Mutating a nanobody against a Hexamita inflata Longin domain protein

The target was the FUZ/MON1/HPS1 first Longin domain-containing protein from Hexamita inflata.

Target sequence: MIHRLVYYLDTQKSPICDLSFTKDIVSDVGALMNTFKALQKFSAQTAHQNLVKTQFIKNQQTYSAVIFFKENQTALFVVSEATDAFEQKLQKVSEKMFNLKQNERIREEVVEVLKNELE

Starting nanobody, numbered sequentially along the chain: QVQLVESGGGLVQAGGTLKLSCAASGSISRFYDMAWYRQAPGKQRELVASINIFGGTDYADSVKGRFTISKDNAENTLYLRMNSLKPEDTAVYYCKAKRFRGNADFEYWGQGTQVTVSS

Co-folded model of the target and the binder:
Amino acid sequence: MIHRLVYYLDTQKSPICDLSFTKDIVSDVGALMNTFKALQKFSAQTAHQNLVKTQFIKNQQTYSAVIFFKENQTALFVVSEATDAFEQKLQKVSEKMFNLKQNERIREEVVEVLKNELE
Amino acid sequence: QVQLVESGGGLVQAGGTLKLSCAASGSISRFYDMAWYRQAPGKQRELVASINIFGGTDYADSVKGRFTISKDNAENTLYLRMNSLKPEDTAVYYCKAKRFRGNADFEYWGQGTQVTVSS
Repeated sequence: MIHRLVYYLDTQKSPICDLSFTKDIVSDVGALMNTFKALQKFSAQTAHQNLVKTQFIKNQQTYSAVIFFKENQTALFVVSEATDAFEQKLQKVSEKMFNLKQNERIREEVVEVLKNELE
Repeated sequence: QVQLVESGGGLVQAGGTLKLSCAASGSISRFYDMAWYRQAPGKQRELVASINIFGGTDYADSVKGRFTISKDNAENTLYLRMNSLKPEDTAVYYCKAKRFRGNADFEYWGQGTQVTVSS
């Protein structure tokens, strides 16, 4: 189950989109983004730098943050459980999102990618 | 200009069942968030149930196990099946839907349908 998607460019203060699909589990997405940017800097290796995973607990439930990077683009997914098969699905989704043109329709196109790949 | 029109409200005895419909004037497959809200006299409007683009649902605690939200993309209609109705469910019920048009985020509301539950 996907709870939240945050898609942003490193060069912008605000995300391209921040979509919540369940009741708000993460109240401060800015703090979450900053934490994962710091983790990315410590992972200086080029191989497999395109994926960061972590788990957190809120209200006695475990969640996973799965984060994909390409160039200056970041897609952060908050999910209930990140099996290997589901992570591969999210990786494919992020690759399609990262190939979208950065224009006035990007938010609509992100929703279409999510619907087509994860519905 | 998407219009949302609710129907199926009325007077019902406690313990009864009603099914609300929210007909959209356009395709509902483009909405990333659809929900039912209700407002009792003198109270704030409250979320009853929501359904996301993945078919995932969320419910207010007061209606869990009694109400079911669903959608039919072919008929462009959102539904709320209400079972085991209680007098405290008496309210005007509103349909809400959100979509992007370009990069603008649009929120649409119906006019509401009255539900009255007698003891």

Every structure and binding outcome described here came from computation rather than experiment.

Benchmarked against the starting design, the p.Arg30Ser variant ranked higher for predicted binding. Arg30, in the nanobody's CDR1, had made no lasting contact, while the serine just grazed target Lys115. Removing a positive charge near that lysine may have helped, even though a backbone hydrogen bond between nanobody Asn103 and target Glu104 was lost. Ser30 was carried forward.

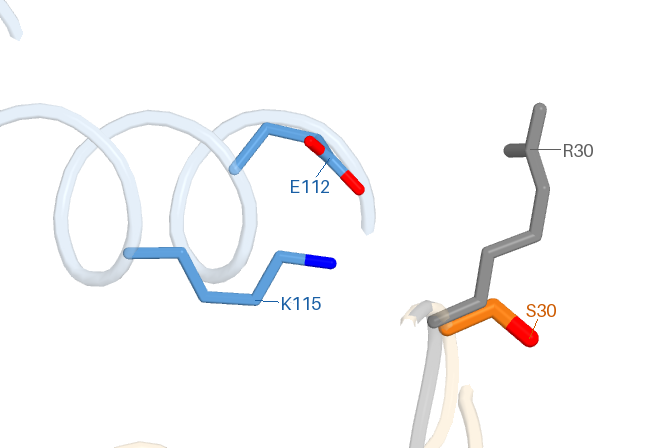
The p.Arg30Ser site beside target Glu112 and Lys115, with the old side chain gray, the new one orange and target residues blue. Each close-up shows one of several predicted models, with close polar atoms joined by dashes; only those that persist from model to model count as bonds in the text.

In the computational screen, p.Ala104Asn was predicted to leave binding about the same. Both alanine and asparagine at this CDR3 position only brushed target Arg107, so the added amide apparently found little to do. The mutation was not kept.

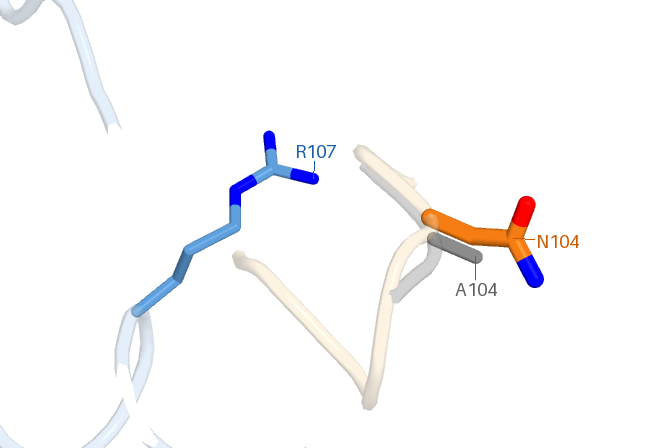
The p.Ala104Asn site with target Arg107.

On prediction, p.Ile53Val would make binding much weaker. Ile53, in CDR2, had rested against target Phe21, Leu114 and Lys115, and with valine the nanobody could not be placed reliably. Valine is just one carbon smaller, which suggested that this largely hydrophobic patch needed the full reach of isoleucine. Ile53 stayed.

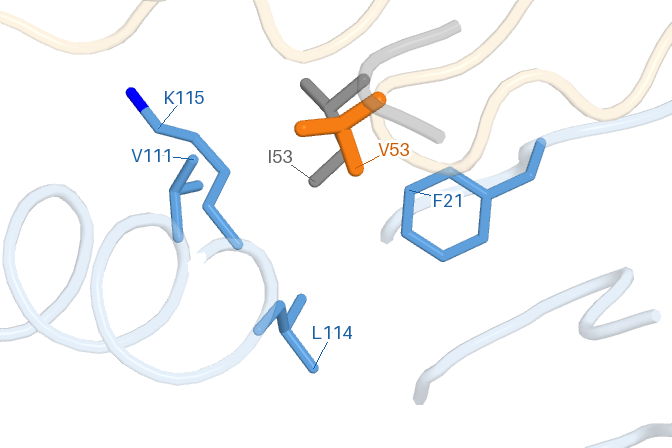
The p.Ile53Val site with target Phe21, Val111, Leu114 and Lys115.

Against the best design so far, p.Ser29Glu + p.Asp58Gln + p.Gly102His ranked far lower for predicted binding and was dropped. The backbones of Ser29 in CDR1 and Gly102 in CDR3 had hydrogen-bonded to target Lys115 and Glu108, respectively, while Asp58 in CDR2 had lain against target Lys23 and bonded to its backbone. No dependable complex emerged. Histidine may have strained a turn suited to glycine, but any of the mutations could have been responsible.

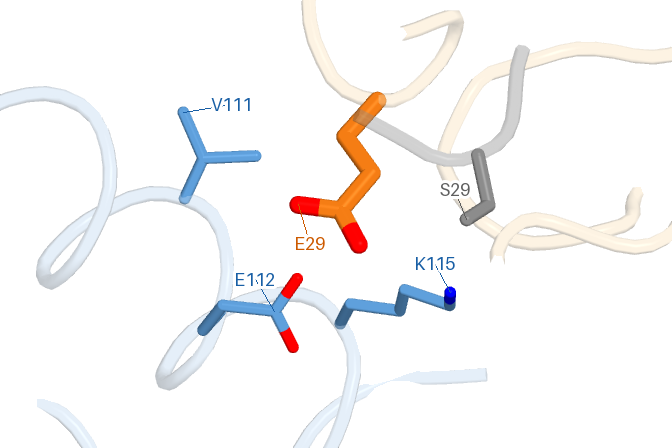
The p.Ser29Glu site with target Val111, Glu112 and Lys115.

The combination p.Asp58Glu + p.Asn103Tyr + p.Ala104Asn was predicted to strengthen binding, and all three were kept. The longer Glu58 lay along target Thr22 as well as Lys23, though without the aspartate's hydrogen bond. In CDR3, Tyr103 preserved the asparagine's contact with target Glu104 and its backbone bond to target Arg107. The backbone of nanobody Asn104 now bonded to that arginine too, as did that of Gly102, which let go of target Glu108. Nanobody Ile53 also gained contact with target Val111. CDR3 may have settled better around the arginine, but no single mutation could be credited.

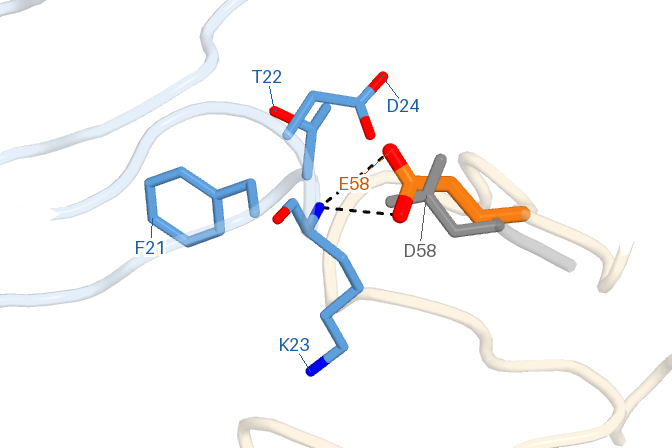
The p.Asp58Glu site with target Phe21, Thr22, Lys23 and Asp24.

Modelled on this new background, p.Ile53Val would again make binding much weaker. Isoleucine had been nestled among target Phe21, Val111, Leu114 and Lys115, and shortening it left no trustworthy binding mode. The repeat supported the idea of a close fit here, and Ile53 was retained.

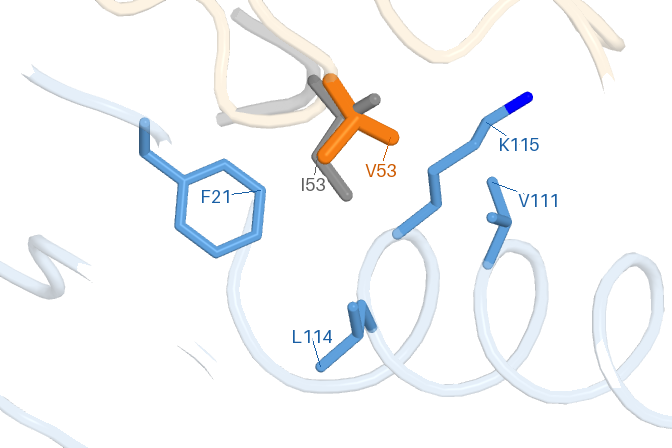
The p.Ile53Val site among target Phe21, Val111, Leu114 and Lys115.

Compared with the best design so far, p.Asp33Glu + p.Phe54Leu + p.Arg101Lys ranked lower for predicted binding and was set aside. Neither acid at CDR1 position 33 engaged the target steadily. In CDR2, Leu54 kept the phenylalanine's contacts with target Ile2, Phe21 and Leu118 but not Leu114. In CDR3, the salt bridge from Arg101 to target Glu108 dwindled to a glancing contact with lysine. Nanobody Tyr32 also lost target Val111, and Glu58 lost target Thr22. The missing salt bridge was a plausible cause, though it was not isolated.

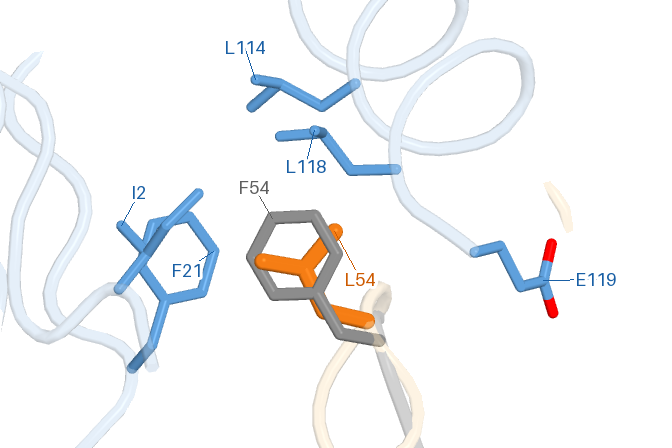
The p.Phe54Leu site with target Ile2, Phe21, Leu114, Leu118 and Glu119.

In the screen, p.Ile53Phe was predicted to weaken binding severely. Where isoleucine had fitted against target Phe21, Val111, Leu114 and Lys115, the aromatic ring gave no credible docked arrangement. With both a smaller and a larger hydrophobic residue faring badly, shape seemed to matter as well as greasiness. Ile53 remained.

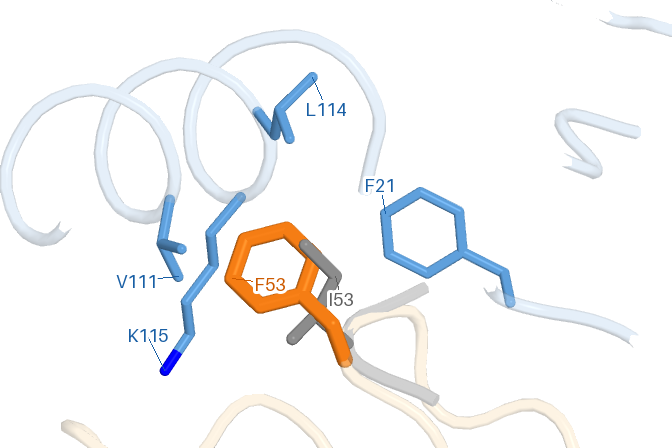
The p.Ile53Phe site with target Phe21, Val111, Leu114 and Lys115.

By prediction, p.Tyr32Phe + p.Asp33Glu + p.Phe54Leu would make binding stronger, and the set was carried forward. In CDR1, Tyr32 had touched target Leu19 and Val111, and Phe32 added Ser20 and Phe21, perhaps because a ring without a hydroxyl is easier to bury. Glu33 still had no steady partner. Leu54 kept target Phe21 and traded Ile2, Leu114 and Leu118 for Lys115. Elsewhere, nanobody Tyr103 gained a hydrogen bond to the target Glu104 backbone and Asp105 a salt bridge to target Arg107, while Ile53 lost target Phe21 and Leu114, and Phe100 lost target Val111. Since the mutations at 33 and 54 had also been in a losing variant, the difference pointed to gaining Phe32, keeping Arg101, or both.

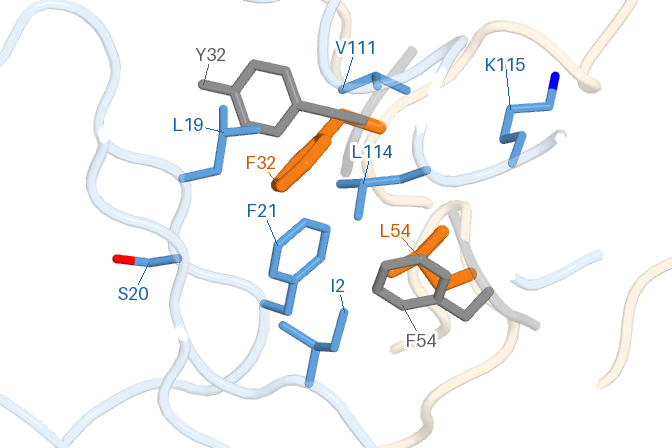
The p.Phe54Leu and p.Tyr32Phe sites with target Ile2, Leu19, Ser20, Phe21, Val111, Leu114 and Lys115.

Benchmarked against the best design so far, p.Gly56Asp + p.Phe100Leu + p.Asp105Ser ranked far lower for predicted binding and was discarded. In CDR2, Asp56 pressed against target Met1, which glycine had only skimmed. In CDR3, Leu100 kept the phenylalanine's contact with target Arg107 but lost Leu19, and Ser105 replaced the salt bridge to that arginine with a hydrogen bond. Losing the charge pair or the glycine's flexibility could have been costly, but this variant could not separate the effects.

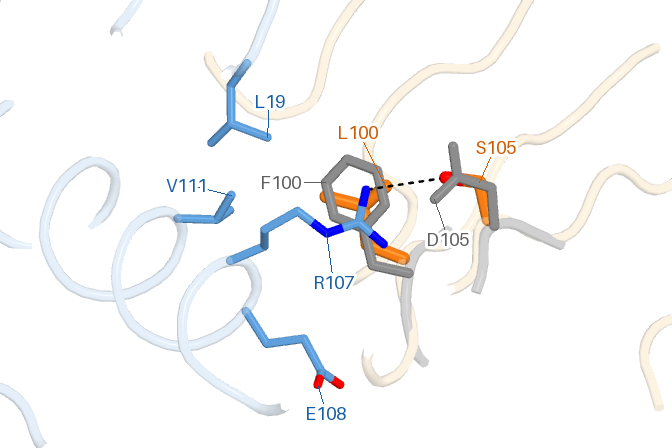
The p.Phe100Leu and p.Asp105Ser sites with target Leu19, Arg107, Glu108 and Val111.

The variant p.Phe32Leu + p.Leu54Glu + p.Phe100Arg was predicted to weaken binding greatly and was not kept. The original side chains had together covered target Leu19, Ser20, Phe21, Arg107, Val111 and Lys115, and without them the nanobody's placement was uncertain. Putting charges against this partly hydrophobic surface while removing aromatic rings offered several possible explanations.

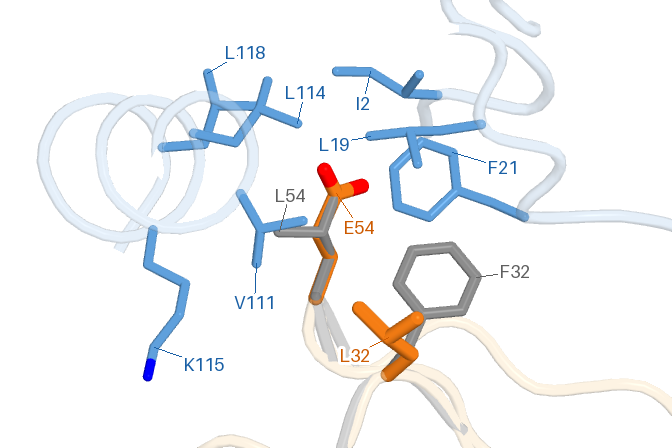
The p.Phe32Leu and p.Leu54Glu sites, laid onto the earlier design's pose, with target Ile2, Leu19, Phe21, Val111, Leu114, Lys115 and Leu118.

Modelled alone, p.Phe32Leu would make binding much weaker. The ring had spanned target Leu19, Ser20, Phe21 and Val111, and leucine yielded no reliable complex. A broad, flat side chain appeared to be needed, and its loss could by itself have explained the preceding result. Phe32 stayed.

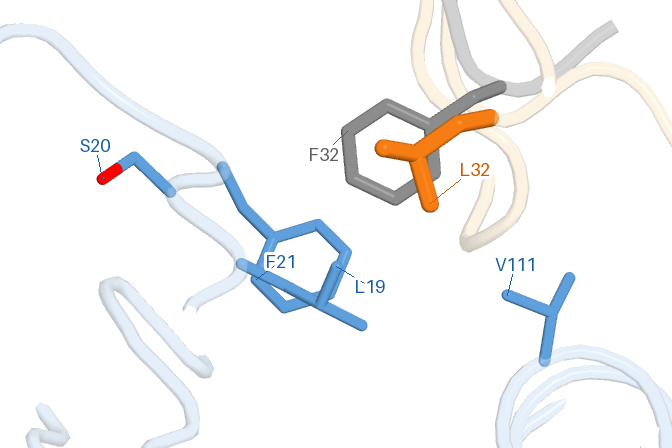
The p.Phe32Leu site with target Leu19, Ser20, Phe21 and Val111.

Set against the best design so far, p.Glu58Asn ranked lower for predicted binding. By this stage Glu58 lay against target Thr22 and hydrogen-bonded to the Lys23 backbone, whereas asparagine scarcely reached Lys23. Since the similarly short aspartate had once made that bond, charge may have mattered as well as length. Glu58 was retained.

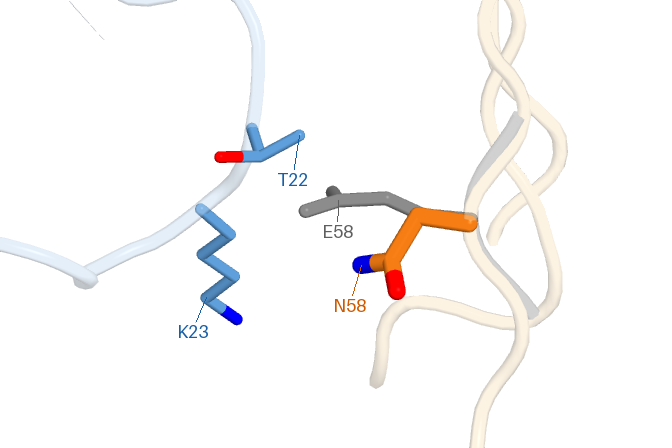
The p.Glu58Asn site with target Thr22 and Lys23.

In the screen, p.Phe32Glu + p.Leu54Gly + p.Glu58Pro was predicted to weaken binding sharply and was rejected. It put an acid in place of the ring facing target Leu19 to Phe21 and Val111, removed the side chain touching target Phe21 and Lys115, and took away the carboxylate bonded to target Lys23. No convincing arrangement was found, so there were no new contacts to show which mattered most.

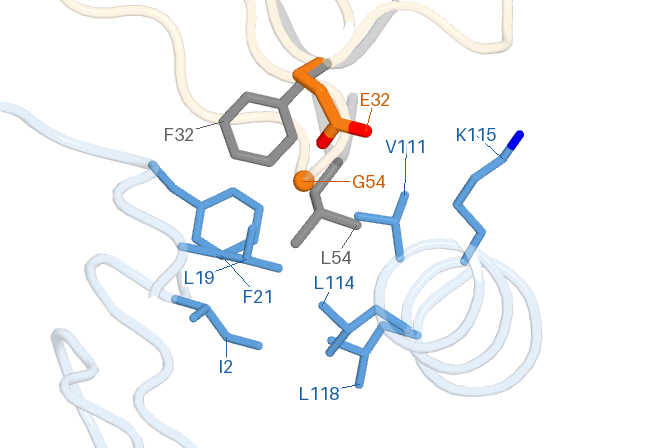
The p.Phe32Glu and p.Leu54Gly sites, laid onto the earlier design's pose, with target Ile2, Leu19, Phe21, Val111, Leu114, Lys115 and Leu118.

On prediction, p.Phe100Leu alone would make binding stronger, and it was carried forward. Leucine stayed against target Arg107 and gave up Leu19, so the contacts did not explain the gain. The result did suggest that the earlier combination containing this mutation had suffered from p.Gly56Asp, p.Asp105Ser or both.

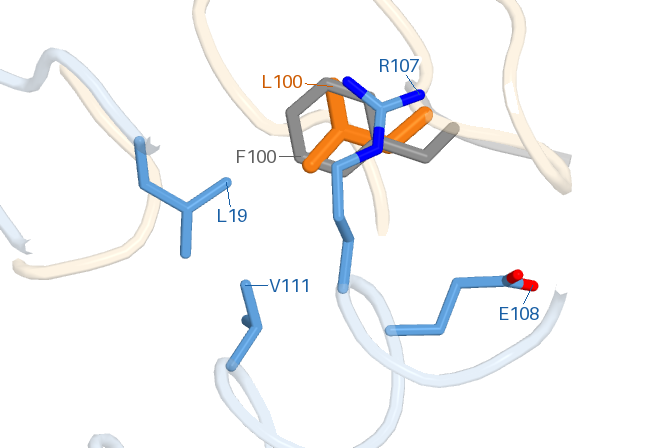
The p.Phe100Leu site with target Leu19, Arg107, Glu108 and Val111.

Relative to the best design so far, p.Thr57Tyr + p.Leu100Val + p.Tyr103Ser ranked far lower for predicted binding and was dropped. In CDR2, Tyr57 lost the threonine's faint contact with target Met1. Val100 touched target Val111 as well as Arg107, while Ser103 only grazed that arginine, giving up the tyrosine's packing and hydrogen bond with target Glu104. Nanobody Leu54 shifted from target Lys115 to Leu118, the Ser29 backbone bonded to that lysine, and Arg101 leaned on target Glu108. The added contacts did not compensate, and losing Tyr103 was one possible cause.

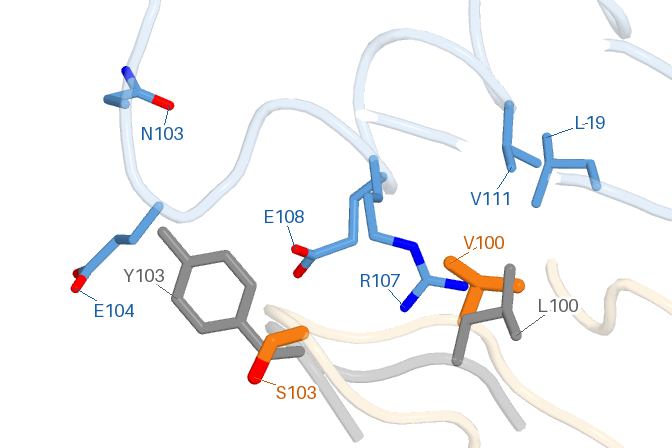
The p.Leu100Val and p.Tyr103Ser sites with target Leu19, Asn103, Glu104, Arg107, Glu108 and Val111.

The best design overall carried p.Arg30Ser + p.Tyr32Phe + p.Asp33Glu + p.Phe54Leu + p.Asp58Glu + p.Phe100Leu + p.Asn103Tyr + p.Ala104Asn. It ranked far above the start for predicted binding, with moderate confidence in its modelled interface.

Final sequence: QVQLVESGGGLVQAGGTLKLSCAASGSISSFFEMAWYRQAPGKQRELVASINILGGTEYADSVKGRFTISKDNAENTLYLRMNSLKPEDTAVYYCKAKRLRGYNDFEYWGQGTQVTVSS

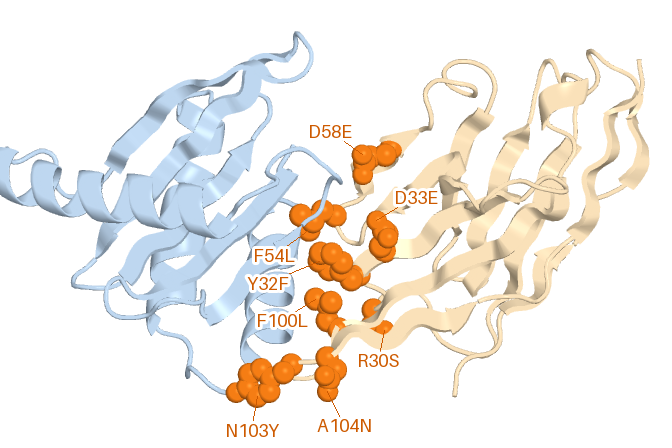
The final complex, with the target pale blue, the nanobody pale orange and side chains that differ from the start as orange spheres.

Taken together, the predictions favored a closely fitted hydrophobic core over the target's Leu19 to Phe21 segment and the helix bearing Val111, Leu114 and Lys115. On the nanobody, that meant an aromatic ring at 32, isoleucine at 53 and a hydrophobic residue such as leucine at 54. Beside this core, the unchanged Asn52 and an acidic residue at 58 hydrogen-bonded to the target backbone at Phe21 and Lys23. Serine was preferred to arginine at 30.

The predictions also favored a CDR3 gathered around target Arg107, with leucine at 100 against it, backbone hydrogen bonds from Gly102 and Asn104, a salt bridge from Asp105, and Tyr103 on nearby target Glu104. The clearest things to avoid were shrinking or enlarging nanobody Ile53, removing the ring at 32 and exchanging Glu58 for asparagine. Charges at 54 or 100 and replacements of Gly56, Arg101, Gly102, Tyr103 or Asp105 were disfavored only in combinations, so those warnings were less certain.